User: A leucine sits among glutamates on one helix of the target, a HicB-like antitoxin domain-containing protein, and an antibody Fv is modelled against it.

The target: MEETYRFSAVVQKEGKWYVSWCPELDIASQGETIEEAIENLKEALELYLEDEDAQIPAAGQVFTTTVEVSSHAKTSHPVSS

The starting design: VH: QVQLVQSGAEVKKPGSSVKVSCKASGGSSNRNVISWVRQAPGQGLEWMGWIIVTKGKTNYAQKFQGRVIITADESSNTAYMELNSLKSEDTAVYYCAKLKVDKDPDERGGRALLFDIWGQGTMVTVSS VL: DIVLTQTPLSLPVSLGDQASISCRSSQSLLLGGGSYQLHWYLQKPGQSPKLLIYKVSNRFSGVPDRFSGSGSGTDFTLKISRVEAEDLGVYFCSQTLNPKSFTFGAGTKLELK

Predicted complex (target, then binder):
Amino acid sequence: MEETYRFSAVVQKEGKWYVSWCPELDIASQGETIEEAIENLKEALELYLEDEDAQIPAAGQVFTTTVEVSSHAKTSHPVSS
Amino acid sequence: QVQLVQSGAEVKKPGSSVKVSCKASGGSSNRNVISWVRQAPGQGLEWMGWIIVTKGKTNYAQKFQGRVIITADESSNTAYMELNSLKSEDTAVYYCAKLKVDKDPDERGGRALLFDIWGQGTMVTVSS
Amino acid sequence: DIVLTQTPLSLPVSLGDQASISCRSSQSLLLGGGSYQLHWYLQKPGQSPKLLIYKVSNRFSGVPDRFSGSGSGTDFTLKISRVEAEDLGVYFCSQTLNPKSFTFGAGTKLELK
Repeated sequence: MEETYRFSAVVQKEGKWYVSWCPELDIASQGETIEEAIENLKEALELYLEDEDAQIPAAGQVFTTTVEVSSHAKTSHPVSS
Repeated sequence: QVQLVQSGAEVKKPGSSVKVSCKASGGSSNRNVISWVRQAPGQGLEWMGWIIVTKGKTNYAQKFQGRVIITADESSNTAYMELNSLKSEDTAVYYCAKLKVDKDPDERGGRALLFDIWGQGTMVTVSS
Repeated sequence: DIVLTQTPLSLPVSLGDQASISCRSSQSLLLGGGSYQLHWYLQKPGQSPKLLIYKVSNRFSGVPDRFSGSGSGTDFTLKISRVEAEDLGVYFCSQTLNPKSFTFGAGTKLELK
């Protein structure tokens, strides 16, 4: 029976390249477009999974979110009275 | 411990096809990615494509797209490379090589795609 | 396709010499924040190619430490500190940045003077 694995893909622009990263397997790839970077990542993941030493992580272990972080300015904003 | 053994030399006429086999044995697993690389006499190496033996999935170099067909028989752990519409320029030694993914645990995102084990090569001569 | 240009194409040496082989890429071989995907293979006379160095500077299993690799960006070098007879043959650089497109340099023949 064929199995389909779902892995996370994180894409960041680095100069003219898009770098794709799979956190579950810690494998990266890249491309000149987002689509190419993801396609190249899929190919790299498929090749890796055929390696006799490949370890497949448990499903559902990656979550993404945003956090708000404040930073102190060197000067305070004036307060109106 | 994996060994790759290829089929014997072939002499072909222009316009015909050739099919070279590559049998993998001696590994702890039947999971292999087999790449094909050729070398014309006195020339460099040209990558032709690869196949994931267990899945039959292939990728071909653009130069050979439409002329090369790479297949596999998972039960015998054998890959095949068929090159069609042969020309004299296709005279070369054809190698199969195992493609290994080297994953560096100390490097984020690190991986290398390496040809770590090679077959003995198959000479294909195309002459009229 | 990424073009790899090797120099020299022929390198005559005496045994015991230091040898240096250059490989230049038509574009950066850096894989997104990681390592350069540049590898070296040696093909001895009458033999299949064998992996020698991967990711610029890592020696493959069984490769003597007289072989070293260096480089970054688009410029890479393989050095042999003391050439031995078993080192004679053709050296190829190779890149594997894109899993759907692999290329090799034209080769550098290391041969006796």

What does the site look like?

Advisor: That leucine is Leu47, flanked by Glu43, Glu46 and Glu50, with a strand from Asp26 to Gln30 nearby. Antibody residues are marked heavy or light and numbered sequentially along each chain; unmarked residues are the target's. All structures and binding changes here are computed, and none is confirmed by measurement.

User: Heavy Asn32, in CDR-H1, has no steady target contact. True or false: the heavy Asn32→Tyr mutant binds less tightly than the starting design.

Advisor: False; predicted binding is roughly equal. The tyrosine finds no lasting partner either, so the starting design stays.

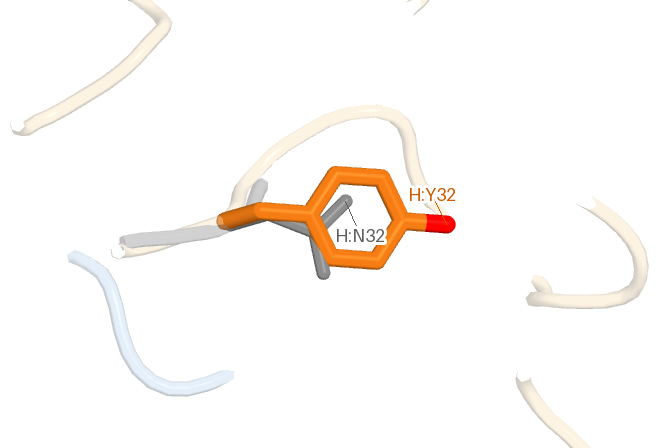
Heavy Asn32→Tyr, with the old side chain gray and the new one orange; target residues, blue in these close-ups, are too distant to be drawn here. Each close-up shows one of several predicted models, with close polar atoms joined by dashes; the text follows the consensus of the predictions, so the two can differ.

User: Evaluate heavy Gly110→Pro, light Val56→Ala and light Asn98→Thr together. The glycine grazes Asp26, the asparagine grazes Asn40, and the valine is out of contact.

Advisor: Predicted affinity increases, making this the best design so far. Heavy Pro110 rests on Ala28 and light Thr98 on Gln30, while light Ala56 stays clear. Closer packing along the strand and a stiffer CDR-H3 may help, though no single mutation can be credited.

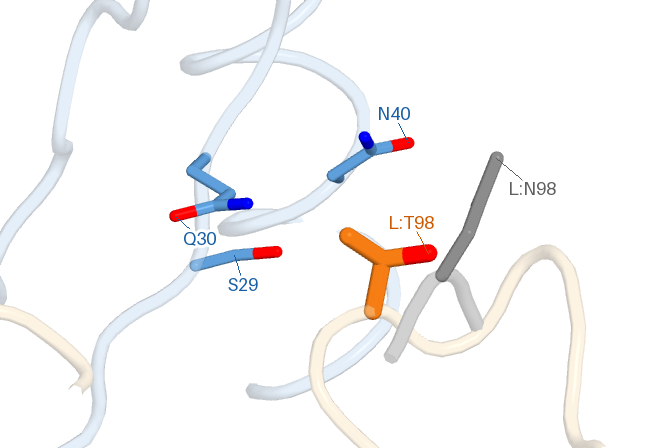
Light Asn98→Thr with target Ser29, Gln30 and Asn40.

User: Light Gly32, in CDR-L1, now only brushes Glu14 and Val19. Is light Gly32→Leu a downgrade from the best design so far?

Advisor: No, it is predicted to be a lateral move, and is not kept. The leucine reaches Trp21, but heavy Ser29 loses a hydrogen bond to Glu52. There seems to be room here, with little to gain by filling it.

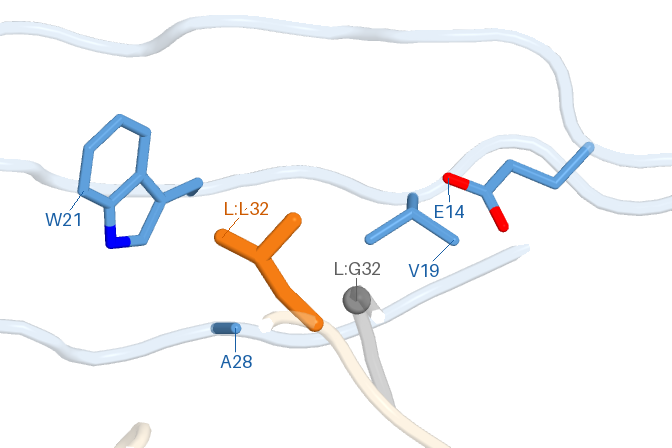
Light Gly32→Leu with target Glu14, Val19, Trp21 and Ala28.

User: Heavy Trp50 lies against Glu43 and Leu47, and heavy Lys57 forms salt bridges with Glu43 and Glu46. Does heavy Trp50→Phe with heavy Lys57→Asn improve binding?

Advisor: No, the prediction is a regression. Phenylalanine keeps the same partners, but the short, neutral asparagine hardly reaches Glu46, and light Lys100 loses its salt bridge to Glu43. Lost charge pairing is a plausible cause, though the smaller ring may contribute.

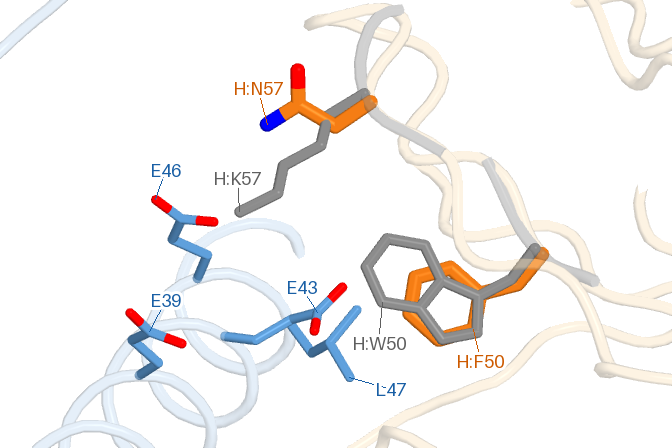
Heavy Trp50→Phe and Lys57→Asn with target Glu39, Glu43, Glu46 and Leu47.

User: Heavy Ser28 hydrogen-bonds to Glu52, and heavy Leu113 packs against Leu47. True or false: heavy Ser28→Tyr with heavy Leu113→Gly binds less tightly.

Advisor: True, it is predicted to bind less tightly. The tyrosine only leans on Glu52, heavy Ser29 also loses its bonds there, and glycine has no side chain to cover Leu47. Either loss could matter.

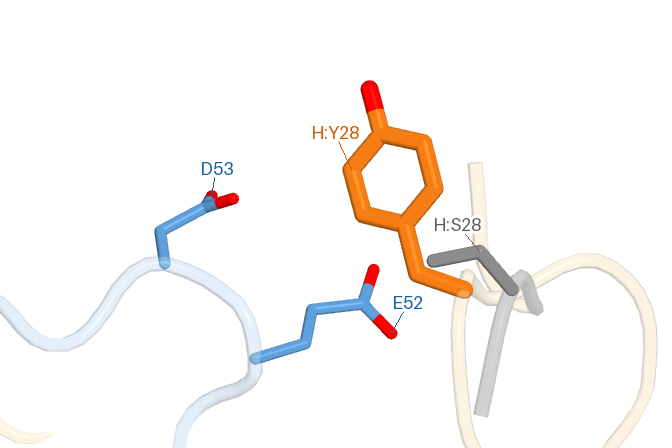
Heavy Ser28→Tyr with target Glu52 and Asp53.

User: Evaluate heavy Val33→Leu, heavy Leu99→Ile and light Leu97→Glu. The valine touches Leu47 and Glu50, heavy Leu99 skims Leu47, and light Leu97 meets Gln30.

Advisor: Predicted affinity falls sharply, and no reliable bound arrangement emerges, leaving no contacts to interpret. Crowding around Leu47, or adding negative charge near an acidic target, might be responsible.

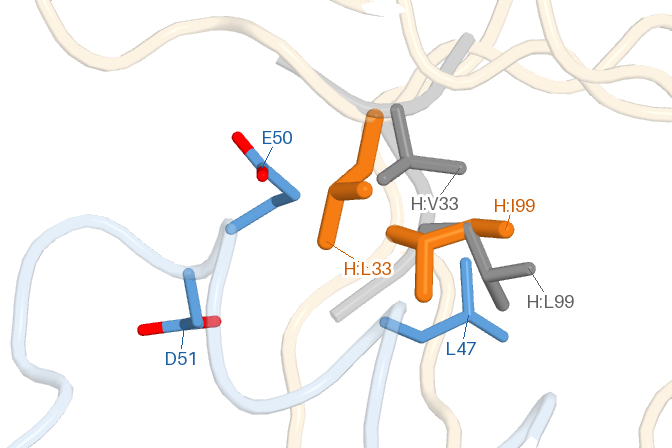
Heavy Val33→Leu and Leu99→Ile with target Leu47, Glu50 and Asp51.

User: Heavy Arg111, in CDR-H3, hydrogen-bonds to the backbone of Leu25 and Asp26 and lies on Ile27. Should heavy Arg111→Lys be considered a downgrade?

Advisor: No, a predicted upgrade, and it becomes the best design so far. Lysine keeps those contacts and adds packing on Tyr48, although heavy Lys100 loses a salt bridge to Asp51. The slimmer tip probably fits better beside Ile27 and Tyr48.

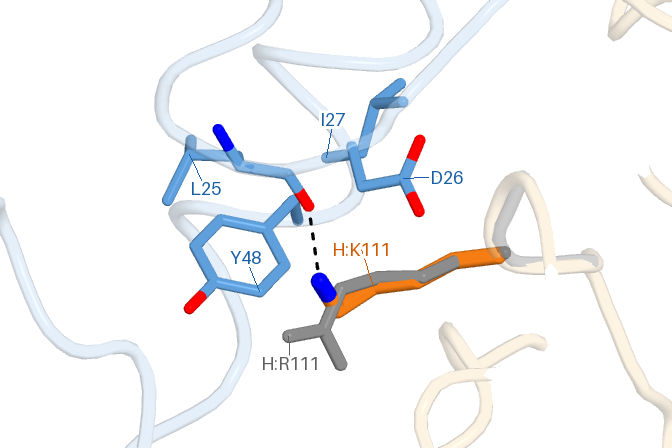
Heavy Arg111→Lys with target Leu25, Asp26, Ile27 and Tyr48.

User: Do heavy Trp50→Asn, Lys57→Arg and Pro110→Trp together improve binding? The original residues cover Glu43 and Leu47, pair with Glu43 and Glu46, and touch Ala28, respectively.

Advisor: No, a regression is predicted. Arginine keeps the salt bridges and the new tryptophan spreads over Trp21, Asp26 and Ala28, but asparagine loses touch with the target. Uncovering Leu47 may be costly, as may the light-chain contacts lost at Gln30, Asn40 and Glu43.

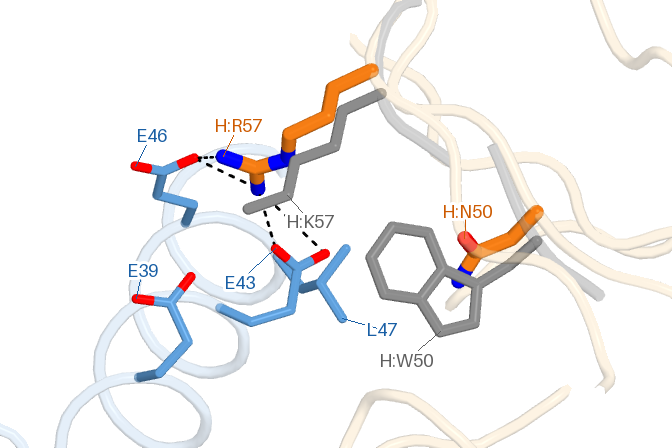
Heavy Lys57→Arg and Trp50→Asn with target Glu39, Glu43, Glu46 and Leu47.

User: Light Leu31 sits against Ala28 and Ser29. True or false: the light Leu31→Asn mutant binds less tightly.

Advisor: True, and the predicted loss is large. Asparagine still touches Ala28 but no longer Ser29. As the only mutation, it suggests that this stretch of strand needs a well-fitted nonpolar partner, which a polar amide cannot replace.

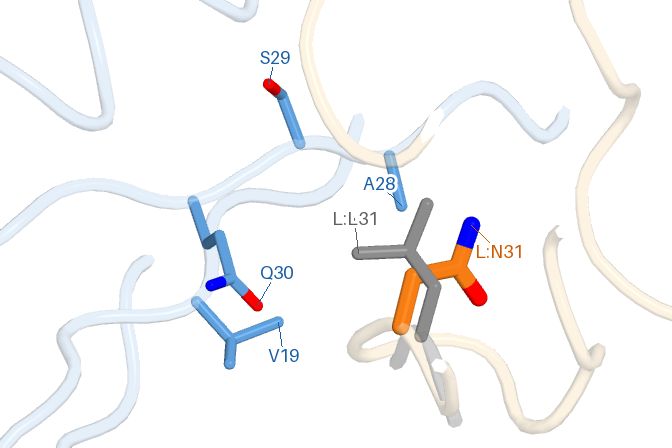
Light Leu31→Asn with target Val19, Ala28, Ser29 and Gln30.

User: Evaluate heavy Lys55→Arg, heavy Lys100→Tyr and light Pro99→Asn. Heavy Lys55 pairs with Glu46, heavy Lys100 grazes Asp51, and the proline rests on Asn40 and Glu43.

Advisor: Predicted affinity decreases. Arginine trades Glu46 for Glu2, and tyrosine still just brushes Asp51. Asparagine touches Ala44 and hydrogen-bonds to Ser29, Glu43 and the Asn40 backbone. Those bonds may not repay the loss of proline's rigidity, or of positive charge facing the site.

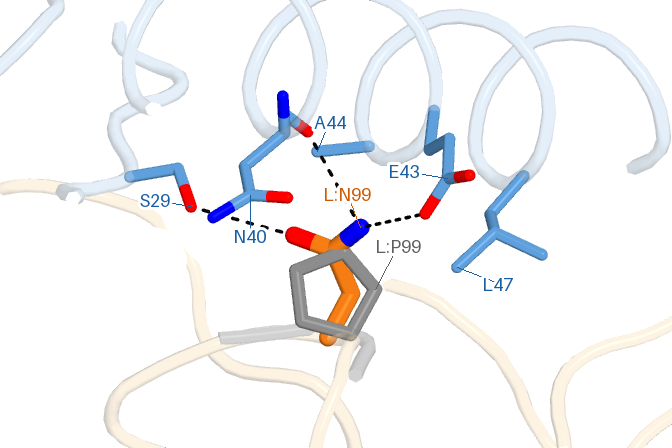
Light Pro99→Asn with target Ser29, Asn40, Glu43, Ala44 and Leu47.

User: Heavy Ile52 contacts Leu47 and Glu50, while light Leu97 and light Thr98 both touch Gln30. Is combining heavy Ile52→Val, light Leu97→Tyr and light Thr98→Arg a downgrade?

Advisor: Yes, a steep one in the predictions. Valine no longer reaches Leu47, tyrosine stays on Gln30 with an added backbone hydrogen bond, and arginine moves to Trp17. Light Pro99 slips off Glu43, so the bulkier residues may disturb CDR-L3, on top of the thinner cover on Leu47.

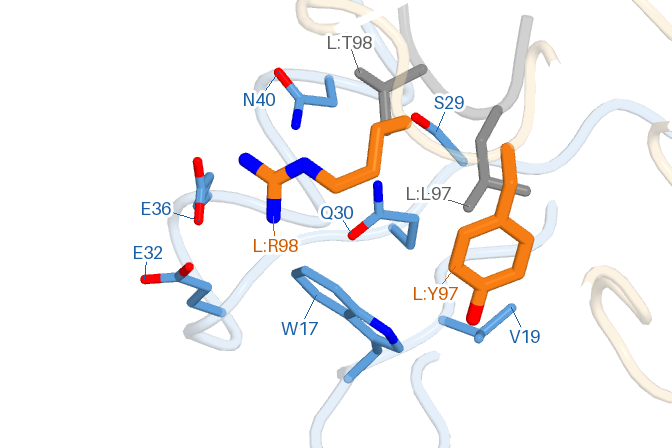
Light Thr98→Arg and Leu97→Tyr with nearby target residues, including Trp17, Gln30 and Asn40.

User: Do heavy Trp50→Ile, heavy Gly109→Met and light Leu31→Tyr improve binding? The tryptophan covers Glu43 and Leu47, the glycine skims Asp26, and the leucine meets Ala28 and Ser29.

Advisor: No, they are predicted to cause a severe regression, with no dependable model of the complex. Tyrosine may be too bulky for the strand, but the heavy mutations could also be at fault.

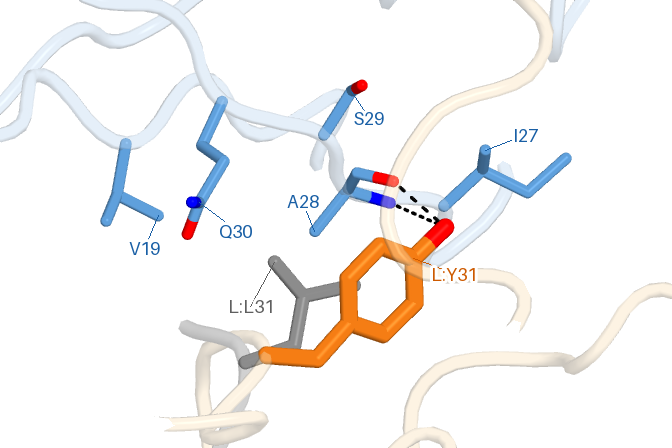
Light Leu31→Tyr with target Val19, Ile27, Ala28, Ser29 and Gln30.

User: Heavy Asn59 hydrogen-bonds to Glu43, heavy Leu99 grazes Leu47, and light Leu31 lies on the strand. True or false: heavy Asn59→Leu, heavy Leu99→Val and light Leu31→Tyr together weaken binding.

Advisor: True, predicted binding is far weaker, again without a convincing bound structure. Every mutant replacing light Leu31 has fared badly, which suggests both size and polarity matter there. Removing a hydrogen-bond donor beside Glu43 could hurt too.

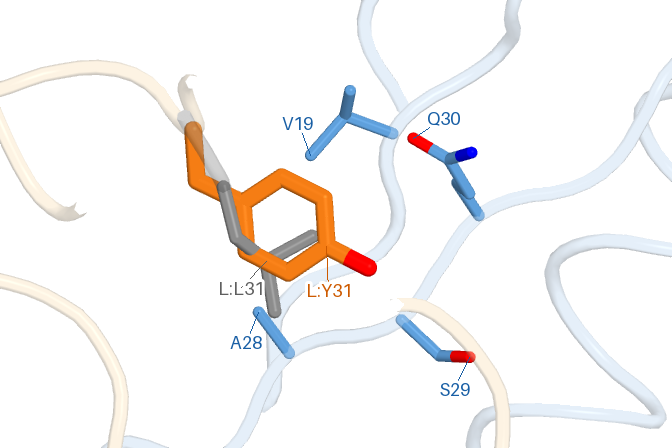
Light Leu31→Tyr with target Val19, Ala28, Ser29 and Gln30.

User: Evaluate heavy Lys111→Thr with light Gln27→Met. The lysine binds the Leu25 and Asp26 backbone and touches Ile27 and Tyr48; the glutamine brushes Trp17 and Gln30.

Advisor: Predicted affinity drops steeply. Methionine settles on Trp17, but threonine keeps only Ile27. It probably lacks the reach and charge that lysine and arginine share, though the methionine's effect is not separated out.

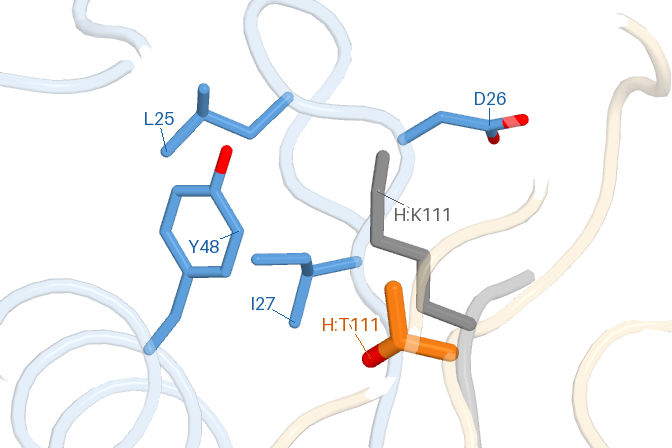
Heavy Lys111→Thr with target Leu25, Asp26, Ile27 and Tyr48.

User: Light Leu97 packs against Gln30. Is light Leu97→Ile a downgrade?

Advisor: No, essentially a lateral move by prediction, so leucine stays. Isoleucine makes the same contact, suggesting that similar size and nonpolar character suffice.

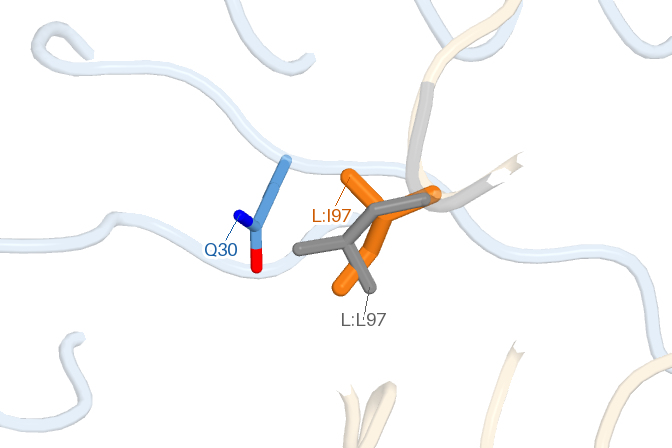
Light Leu97→Ile with target Gln30.

User: Heavy Arg31 hydrogen-bonds to the Leu49 backbone and lies on Glu50, while light Gly32 skims Val19. Does heavy Arg31→Lys with light Gly32→Ile improve binding?

Advisor: No, predicted binding is neither better nor worse, and neither mutation is kept. Lysine reproduces the arginine's contacts. Isoleucine reaches Val19 and Trp21 but, like leucine earlier, brings no evident benefit.

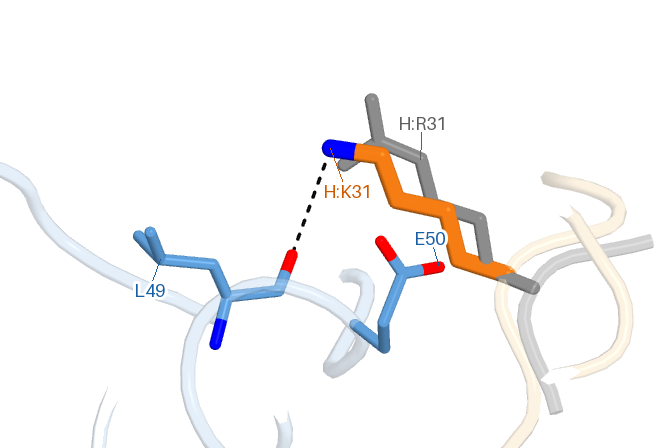
Heavy Arg31→Lys with target Leu49 and Glu50.

User: Heavy Pro110 touches Ala28, light Pro99 touches Asn40 and Glu43, and light Tyr36 has no steady contact. True or false: heavy Pro110→Gly, light Tyr36→Ile and light Pro99→Val together weaken binding.

Advisor: True, weaker binding is predicted. Glycine gives up Ala28, valine shifts to Glu43, Ala44 and Leu47, and isoleucine remains out of contact. Removing the prolines may loosen both loops, consistent with earlier mutants that replace either one.

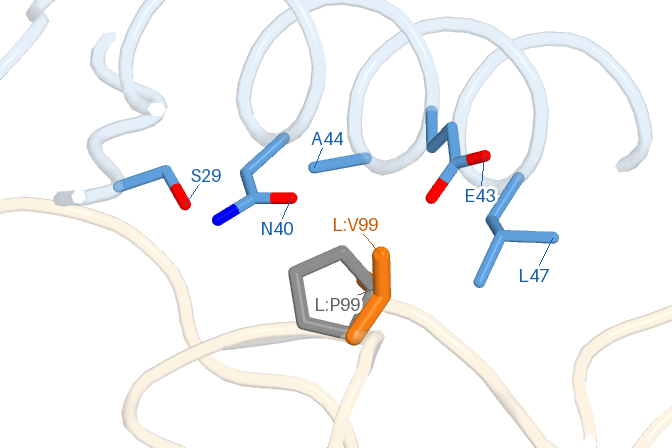
Light Pro99→Val with target Ser29, Asn40, Glu43, Ala44 and Leu47.

User: Heavy Thr54 hydrogen-bonds to Glu50, and heavy Leu113 rests on Leu47. Evaluate heavy Thr54→Ser with heavy Leu113→Ile.

Advisor: Predicted affinity increases, and both mutations are kept. Each preserves its contact, while heavy Val101 gains Leu47 and heavy Trp50 leaves Glu43. Snugger packing around Leu47 is possible, but the contacts do not clearly explain the gain.

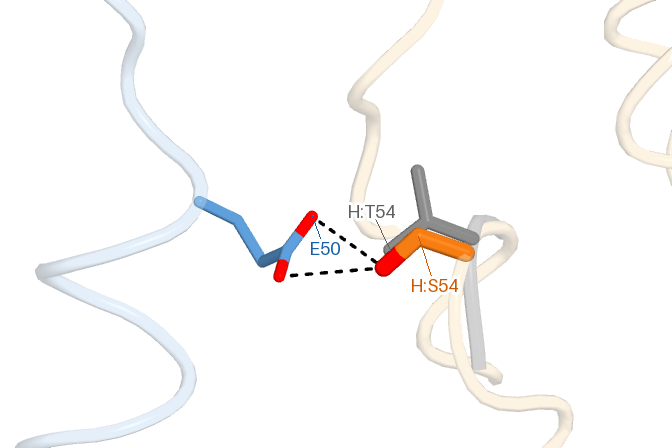
Heavy Thr54→Ser with target Glu50.

User: Which design is best overall, and what does this target want?

Advisor: The best carries heavy Thr54→Ser, Gly110→Pro, Arg111→Lys and Leu113→Ile, plus light Val56→Ala and Asn98→Thr. It is predicted to bind far better than the start, with moderate confidence in the modelled interface.

Its sequence: VH: QVQLVQSGAEVKKPGSSVKVSCKASGGSSNRNVISWVRQAPGQGLEWMGWIIVSKGKTNYAQKFQGRVIITADESSNTAYMELNSLKSEDTAVYYCAKLKVDKDPDERGPKAILFDIWGQGTMVTVSS VL: DIVLTQTPLSLPVSLGDQASISCRSSQSLLLGGGSYQLHWYLQKPGQSPKLLIYKASNRFSGVPDRFSGSGSGTDFTLKISRVEAEDLGVYFCSQTLTPKSFTFGAGTKLELK

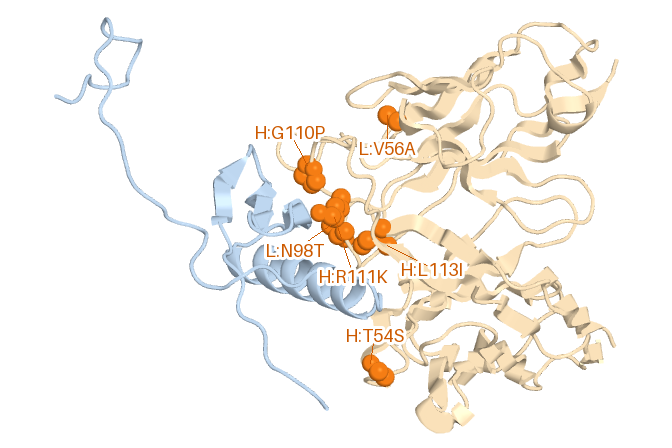
The final complex, with the target pale blue, the antibody pale orange and the side chains that differ from the start as orange spheres.

The predictions favor nonpolar cover for Leu47, supplied by heavy Val33, Trp50, Ile52, Val101 and Ile113. The surrounding acids suit positive charges and hydrogen-bond donors: heavy Lys55 and Lys57 for Glu46, heavy Lys57, heavy Asn59 and light Lys100 for Glu43, and heavy Arg31 and Ser54 for Glu50.

Along the strand, the clearest preferences, each from a single mutation, are light Leu31 over asparagine and heavy Lys111 over arginine. Heavy Pro110, light Pro99 and a leucine or isoleucine at light 97 also appear suitable, though the evidence for the prolines comes from combined mutations.

The predictions discourage polar or bulky replacements for light Leu31, a short residue at heavy 111, stripping cover from Leu47 and removing positive charge near the glutamates. Extra bulk at position 32 of either chain brings no predicted gain.